How can one antibody surface suit acidic, basic and oily chemistry at once? The site considered here, on a polymerase nucleotidyl transferase domain-containing protein from Desulfovibrionaceae, sets carboxylates and positive side chains near a helix rich in leucine and alanine. Charged groups give up water reluctantly, while nonpolar groups need a close fit.

Target sequence: MTATTQTKHPPAGLEALATQIRPVLERYGVVSASVFGSLARGEERPESDVDLLVEFDANATLLTLAGLEAELCRELGREVDVVTPRGLKKMIRPQVMAEQVRIYG

Starting antibody Fv: VH: EVKLDETGGGLVQPGRPMKLSCVASGFTFSDTDMNWVRQSPEKGLEWVAQIESKPNGGETYYSDSVKGRFTISRDDSKSSVYLQMNNLRAEDMGIYYCTSHKSRRYYWGQGTLVTVSA VL: DVVMTQTPLSLPVSLGDQASISCRSSQSLLLDNGNRFLHWYLQKPGQSPKLLIYKILLRLSGVPDRFSGSGSGTDFTLKISRVEAEDLGVYFCSQYSPDSWTFGGGTKLEIK

A model of the two together, with the target as the first chain:
């Protein structure tokens, strides 16, 4: 069923995650952020990576992204992958856009 | 424990084919992109080919030096990646590593030596 | 293709010295210029390369804090504040993107 993730709800911990990282996102000039991957699909395990799709303000650099990723890893105690829309491979972009769950902005 | 085990290298004459294999264990192979990277004293480290995981699109990519001669493939049921090398040349000589990439988990095998000589 | 140029090719040191290795890319590595990230590897004799620094500055688990990465644009640096015997080997920089992976020529860190 196309676009039928409507019966799938984010895990309860997703709201806690969003609250925990909001101050970090603000410090790094994040305009919007969404989770995708296992967290967005409700398949999260404690050791799962956190995949974030992030849009930055115009002042961001690769160091901004690397620094954000590093600080989020420390804050969450988990591996975090930060990616921008331009950093997504074209083949997976439709899937990411369909499954993402907005948590900031 | 993650392990990548390359096999299939050896001595081959110029113009002849050779197939390399790499068997993975200790991680979810089907979720990772796989690469071949070679190393020689003359050229150092050179990326050769990539095959994406099926979730990432399953596309293949090749360096210009091997395009049209080499084919990368995978068999997720065997946790294996392959490199079919046709029309081998002297400049293809080196140690061939398979690598697995997901997030910051970059794993390398120990390599298999390919020697091309008459 | 993005060409990565490392200097020096050989870096003789005494144990306890500070070491600095330079990597220059032929194109700027910018956020809006694709997904091209600089990484650092260490290859010890008889071993395959191992990732040391991810995305310019992120130390992998088990990498001592005497290693630090920095840089932007076309100029990147790996520094070791106090060289120990286990740090000896060949260091490579690389850029990695979905369709491109290129490496520097290497810097051999060795005892004087």
């Amino acid at each position: 069923m196309t676009a039928t993730t409507q019966t799938k709800h984010p895990p309860a911990g997703l709201e806690a995650l969003a609250t925990q990282i909001r101050p970090v996102l603000e410090r790094y000039g994040v305009v919007s952020a969404s989770v995708f991957g296992s967290l967005a699909r409700g398949e999260e395990r404690p050791e799962s990576d956190v995949d974030l799709l992030v849009e930055f303000d115009a002042n961001a650099t690769l160091l901004t992204l690397a620094g954000l990723e590093a600080e989020l890893c420390r804050e969450l105690g988990r591996e975090v992958d930060v990616v921008t829309p331009r950093g997504l491979k074209k083949m997976i972009r439709p899937q990411v856009m369909a499954e993402q769950v907005r948590i900031y902005g | 424990e993650v392990k990548l085990d390359e096999t299939g290298g050896g001595l081959v004459q110029p113009g002849r084919p050779m197939k390399l294999s790499c068997v993975a264990s200790g991680f979810t192979f089907s979720d990772t992109d796989m690469n071949w990277v070679r190393q020689s004293p003359e050229k150092g480290l050179e990326w050769v080919a990539q095959i994406e995981s099926k979730p990432n699109g399953g596309e293949t990519y090749y360096s210009d030096s091997v395009k049209g001669r080499f084919t990368i493939s995978r068999d997720d049921s065997k946790s294996s990646v392959y490199l079919q090398m046709n029309n081998l040349r002297a400049e293809d000589m080196g140690i061939y590593y398979c690598t697995s990439h997901k997030s910051r988990r970059y794993y390398w095998g120990q390599g298999t030596l390919v020697t091309v000589s008459a | 293709d993005v060409v990565m140029t490392q200097t020096p090719l050989s870096l003789p040191v005494s144990l306890g010295d500070q070491a600095s290795i330079s990597c220059r890319s032929s194109q700027s590595l910018l956020l809006d210029n694709g997904n091209r990230f600089l990484h650092w590897y260490l290859q010890k004799p008889g071993q395959s390369p191992k990732l040391l620094i991810y995305k310019i500055l992120l130390r992998l688990s088990g990498v001592p804090d005497r290693f630090s990465g920095s840089g932007s644009g076309t100029d990147f640096t790996l520094k070791i504040s106090r060289v120990e015997a286990e740090d000896l080997g060949v260091y490579f920089c690389s850029q990695y993107s979905p369709d491109s992976w290129t490496f520097g020529g290497g810097t051999k860190l060795e005892i004087k």

All structures and binding outcomes here are computed, and none has been measured. HC and LC mark the antibody's heavy and light chains, each numbered sequentially; residues without either label belong to the target. Each step modifies the baseline, the best design so far.

## Step 1: LC L29Y and L30I

LC L29 and LC L30, in CDR-L1, only graze target L62. What happens when they become tyrosine and isoleucine?

Prediction: Binding is about the same, and the baseline stands. LC Y29 now rests against L62, while LC I30 stays marginal. The LC L31 and LC F37 side chains already cover that leucine, so further contact may add little.

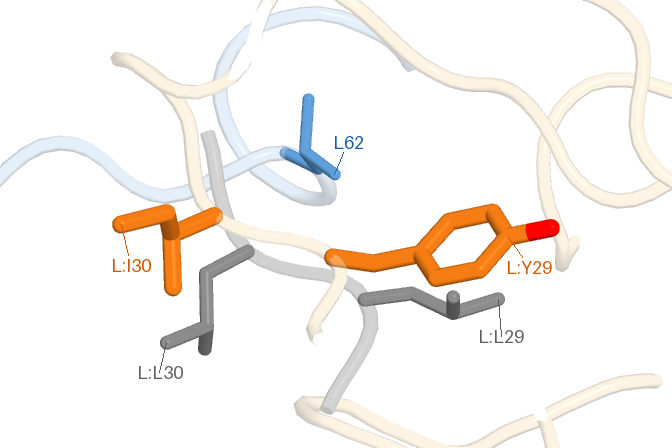
LC L29Y and L30I beside target L62, with old side chains gray, new ones orange and target residues blue. The close-ups each come from a single predicted structure, whose polar contacts are dashed; the text follows the consensus of the predictions, so the two can differ.

## Step 2: LC L30I and F37I

LC L30 skims L62, and the ring of LC F37 lies against L62 and L65. How does isoleucine fare at both positions?

Prediction: The variant is predicted to bind worse and is dropped. It yields no reliable bound structure, so its contacts cannot be read. Since LC L30I was tolerated in step 1, suspicion falls on losing the broad aromatic ring, though that substitution is not tested alone.

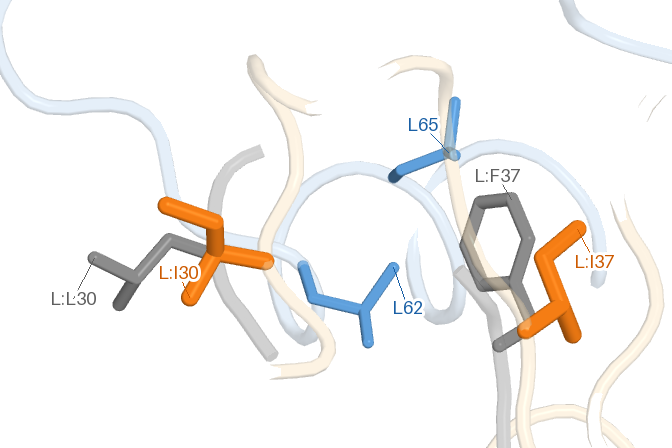
LC F37I and L30I with target L62 and L65.

## Step 3: HC D33T and R104K

HC D33 forms a salt bridge with K89, and HC R104 leans on E79. What follows from removing the first charge and swapping the second for lysine?

Prediction: Binding changes little, so neither substitution is kept. HC T33 has no lasting target contact, but HC K104 pairs with E79, and LC L31 reaches F56. The gains may offset the lost salt bridge.

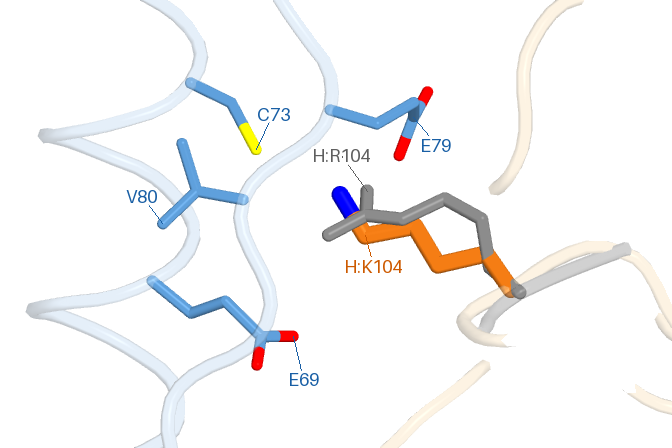
HC R104K with target E69, C73, E79 and V80.

## Step 4: HC S103K and LC P98F

HC S103, in CDR-H3, hydrogen-bonds to D49, while LC P98, in CDR-L3, touches K89. How do a lysine and a phenylalanine compare?

Prediction: This pair is predicted to bind better and becomes the baseline. HC K103 forms salt bridges with D49 and D51 and lies against D81; LC F98 keeps the K89 contact. HC R104 also gains a hydrogen bond to the V80 backbone, and LC K55 a salt bridge with D81. A long, positive side chain plausibly suits this acidic cluster, although the phenylalanine may share the credit.

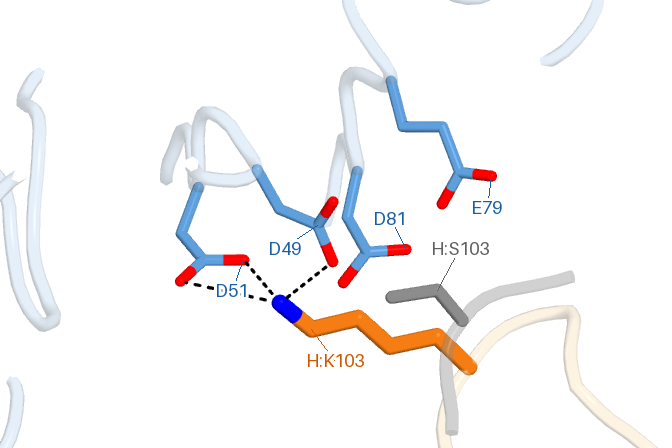
HC S103K with target D49, D51, E79 and D81.

## Step 5: LC L58I

LC L58, in CDR-L2, sits against E69 and A70 on the target helix. Does it matter where its side chain branches?

Prediction: Better binding is expected, and LC I58 is carried forward. It retains both contacts and adds A66. The gain belongs to this lone substitution, perhaps because branching nearer the backbone fits the shallow surface that the alanines present.

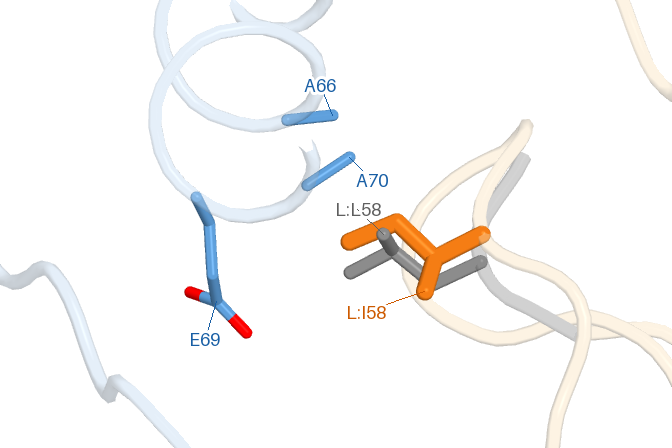
LC L58I with target A66, E69 and A70.

## Step 6: LC L30Q and L31S

LC L30 lies at the fringe of L62, whereas LC L31 nestles among A60, T61, L62 and L65. What if both turn polar?

Prediction: The design is predicted to bind worse, and the baseline is retained. LC Q30 remains peripheral. LC S31 hydrogen-bonds to the A60 backbone and still touches T61 and L62, but loses L65, while LC N35 leaves G87. The hydrogen bond probably fails to repay the lost nonpolar contact.

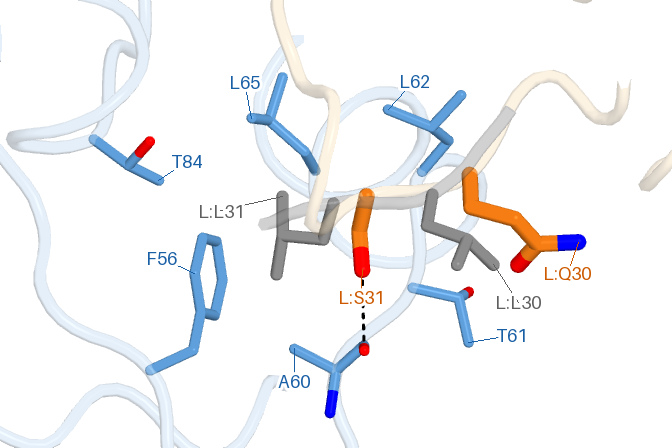
LC L31S and L30Q with target F56, A60, T61, L62, L65 and T84.

## Step 7: HC K103R and LC L30W

HC K103 pairs with D49 and D51 and touches D81; LC L30 hardly reaches L62. What do larger side chains do here?

Prediction: Modelled binding is worse, so both are discarded. HC R103 preserves the salt bridges, and LC W30 meets A60, T61 and L62, with a hydrogen bond to the A60 backbone. However, HC R104 loses E79 and V80, and LC L31 loses A60. Either newcomer may be displacing a useful neighbor.

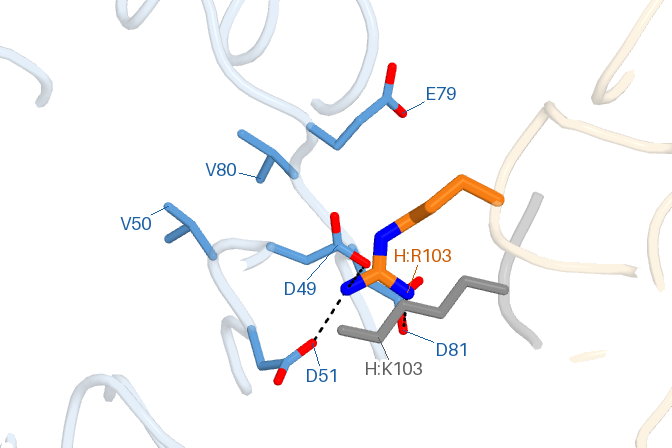
HC K103R with target D49, V50, D51, E79, V80 and D81.

## Step 8: HC P55G and LC Y54R

HC P55 brushes I92, and the framework residue LC Y54 brushes E69 and D81. What comes of a flexible glycine and another positive charge?

Prediction: There is no clear change in binding, and the baseline holds. HC G55 stays marginal. LC R54 forms a salt bridge with E69, HC R104 forms one with E79, and HC N56 meets K89. Meanwhile HC R105 loses its bridge to E79 and LC K55 loses L65, suggesting that contacts are mostly redistributed.

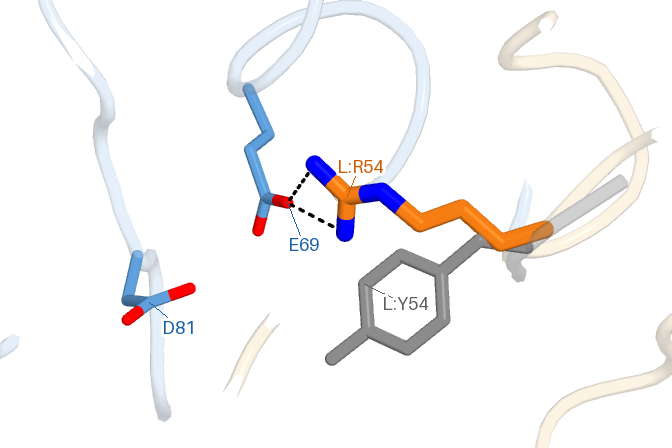
LC Y54R with target E69 and D81.

## Step 9: HC G57F and LC N35G

HC G57 makes only slight contact with M91, and LC N35 rests on G87. What is the effect of adding one side chain and deleting the other?

Prediction: The variant binds about as well as the baseline and is set aside. HC F57 settles against M91 and LC L57 touches L63, while LC G35 lets go of the target. These changes may cancel, or each may matter little.

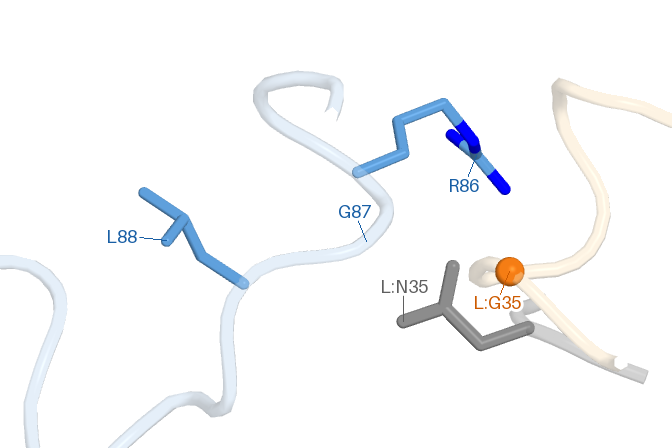
LC N35G with target R86, G87 and L88.

## Step 10: LC N33D and L60I

Neither LC N33, in CDR-L1, nor LC L60, in CDR-L2, holds a consistent contact with the target. Does changing them to aspartate and isoleucine register?

Prediction: The design is predicted to bind better, and both substitutions join the baseline. Neither new residue engages the target, and the only added contact is between HC N56 and K89. An effect on loop shape or overall charge is possible, but the contacts do not explain the result.

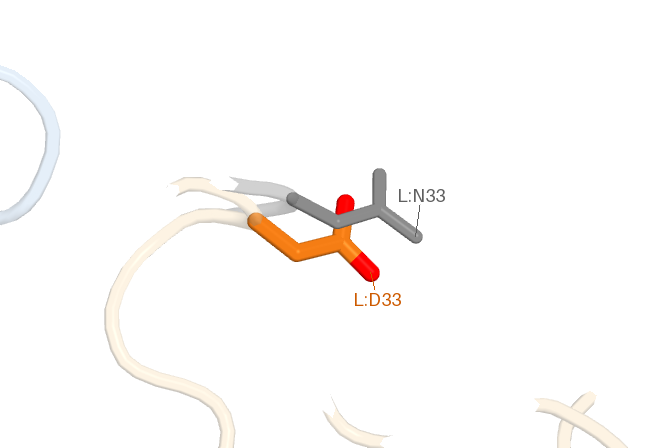
LC N33D, with no target residue close enough to draw.

## Step 11: HC E52D and S53D

In CDR-H2, HC E52 lies along K89 and forms a salt bridge with it, while HC S53 has no regular target partner. How do adjacent aspartates perform?

Prediction: Computed binding is better, making this the new baseline. HC D52 keeps the same interactions, and HC D53 makes no persistent contact. A shorter carboxylate arm or more negative charge near K89 could help, but the two effects cannot be separated.

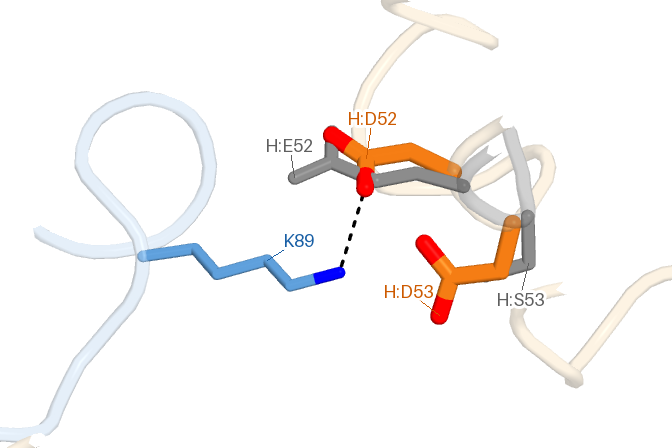
HC E52D and S53D with target K89.

## Step 12: HC G58Y

HC G58, also in CDR-H2, has no stable contact with the target. What does a tyrosine do in its place?

Prediction: Binding is essentially level, and the glycine stays. HC Y58 finds no partner either, so the ring probably lies outside the interface.

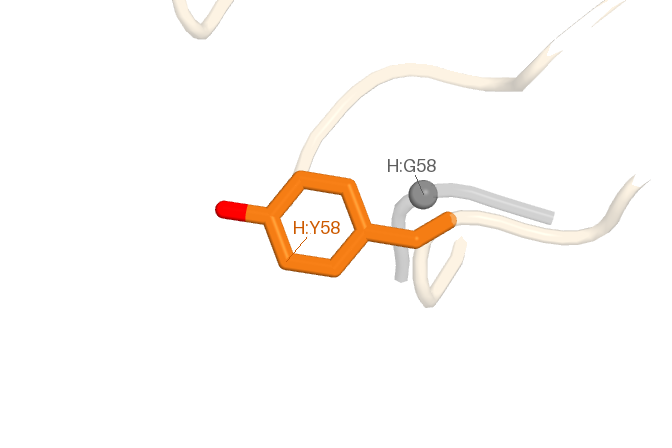
HC G58Y, with no target residue near enough to show.

## Step 13: LC N35G and Y96H

LC N35 now only grazes G87, and LC Y96 has no sustained target contact. How do glycine and histidine fare on this baseline?

Prediction: Together they are predicted to bind better, and both are adopted. Neither engages the target directly, but LC D32 gains a hydrogen bond to T84 and rests against T84 and R86. CDR-L1 may have settled differently. Glycine cannot take sole credit, since it brought no net gain with another partner in step 9.

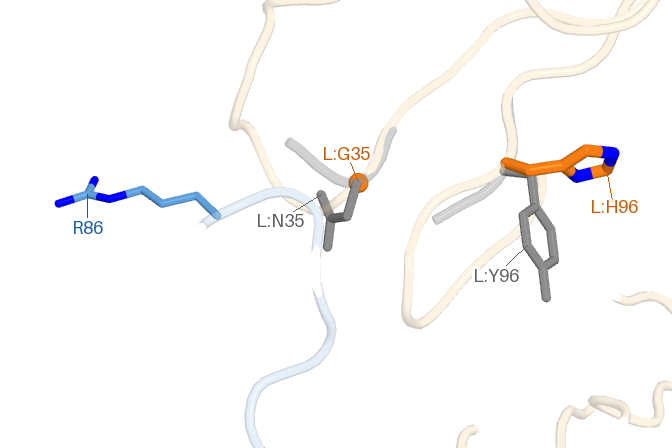
LC N35G and Y96H with target R86.

## Step 14: HC D33S and LC F98M

HC D33 pairs with K89, and LC F98 spans G87, L88 and K89. What happens with serine and methionine instead?

Prediction: This variant is expected to bind worse and goes no further. HC S33 loses the salt bridge, and LC D32 loses T84, although LC M98 touches the same residues as the ring did. Removing the HC D33 charge was tolerated in step 3, where new contacts may have compensated. None appears here, and methionine may also fit less firmly.

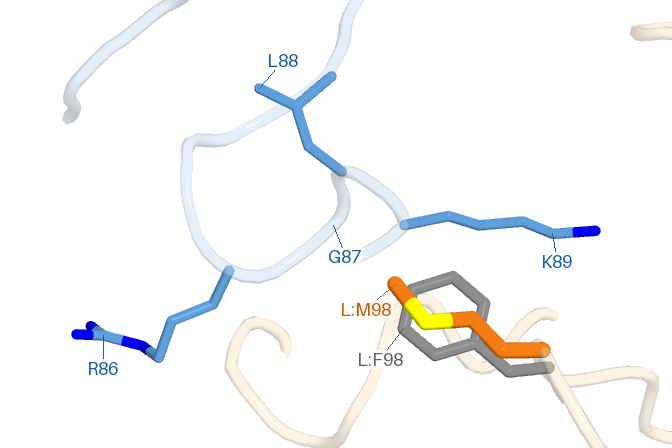
LC F98M with target R86, G87, L88 and K89.

## Step 15: HC R104S and LC L31F

HC R104 now forms a salt bridge with E69, touches E79 and hydrogen-bonds to the V80 backbone. LC L31 contacts A60, T61, L62 and L65. What results from shrinking the first and enlarging the second?

Prediction: The pair is predicted to bind worse, leaving the baseline in place. HC S104 retains only a hydrogen bond to E79. LC F31 extends to F56 and T84, while LC D32 loses T84. Losing the arginine's charge and reach is a likely cost, and the ring may also crowd its own loop.

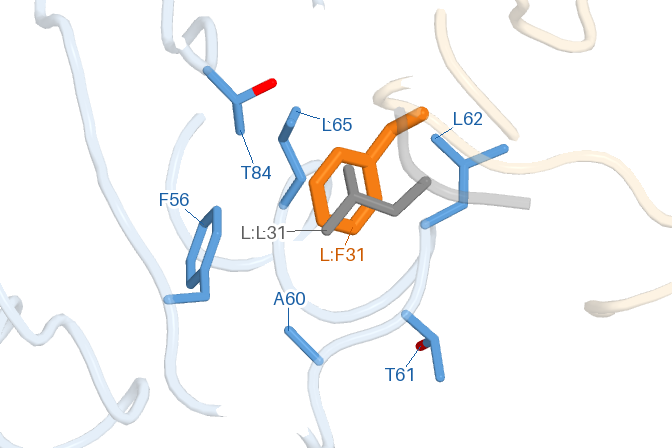
LC L31F with target F56, A60, T61, L62, L65 and T84.

## Step 16: LC L29I and D32A

LC L29 sits at the edge of L62, while LC D32 hydrogen-bonds to T84 and lies against T84 and R86. What do isoleucine and alanine change?

Prediction: Binding is roughly unchanged, and neither is kept. LC I29 contacts L62, and LC A32 gives up T84 but hydrogen-bonds to R86 through its backbone. The T84 contact therefore seems replaceable, which cautions against using it alone to explain steps 13 to 15.

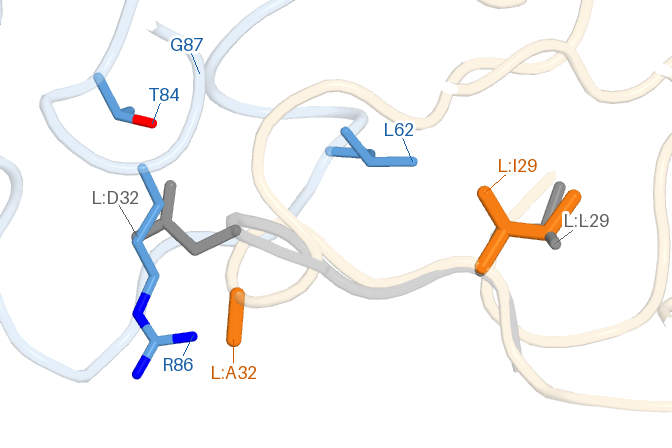
LC D32A and L29I with target L62, T84, R86 and G87.

## What the predictions favor

The best design is the baseline from step 13, which has a confidently modelled interface and is predicted to bind far better than the start. It carries HC E52D, S53D and S103K with LC N33D, N35G, L58I, L60I, Y96H and P98F.

Final sequence: VH: EVKLDETGGGLVQPGRPMKLSCVASGFTFSDTDMNWVRQSPEKGLEWVAQIDDKPNGGETYYSDSVKGRFTISRDDSKSSVYLQMNNLRAEDMGIYYCTSHKKRRYYWGQGTLVTVSA VL: DVVMTQTPLSLPVSLGDQASISCRSSQSLLLDDGGRFLHWYLQKPGQSPKLLIYKILIRISGVPDRFSGSGSGTDFTLKISRVEAEDLGVYFCSQHSFDSWTFGGGTKLEIK

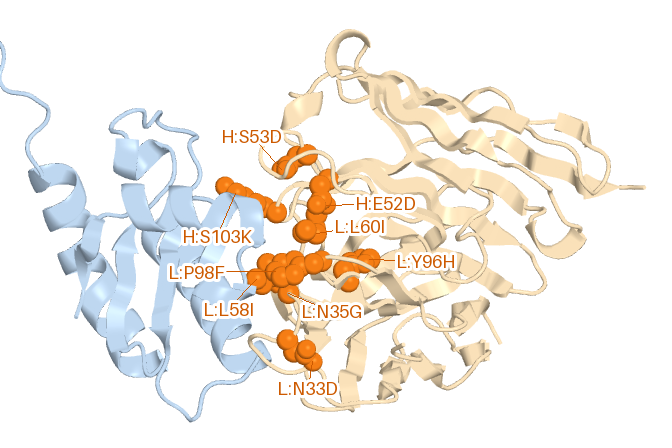
The whole final complex, with the target pale blue, the binder pale orange and side chains that differ from the start as orange spheres.

The predictions favor long, positive side chains facing the target's acidic residues: HC K103 at D49 and D51, HC R104 at E69, HC R105 at D49 and E79, and LC K55 at E69 and D81. Target K89 is best served by carboxylates at HC 33 and HC 52, with LC F98 against the G87 to K89 stretch.

The helix calls for fitted nonpolar groups: LC L31 and LC F37 over L62 and L65, LC I56 and LC L57 alongside, and LC I58 at E69 and A70. Only that last residue has a benefit isolated by a single substitution, and its added A66 contact does not persist in the final model.

Most warnings come from paired substitutions and remain tentative. The predictions argue against making LC 30 and LC 31 polar, removing the LC F37 or LC F98 ring, cutting HC R104 down to serine, or adding bulk at LC 30, LC 31 or HC 103. Extra contacts at the rim bring no clear predicted gain, and a new contact that displaces an established one is best avoided.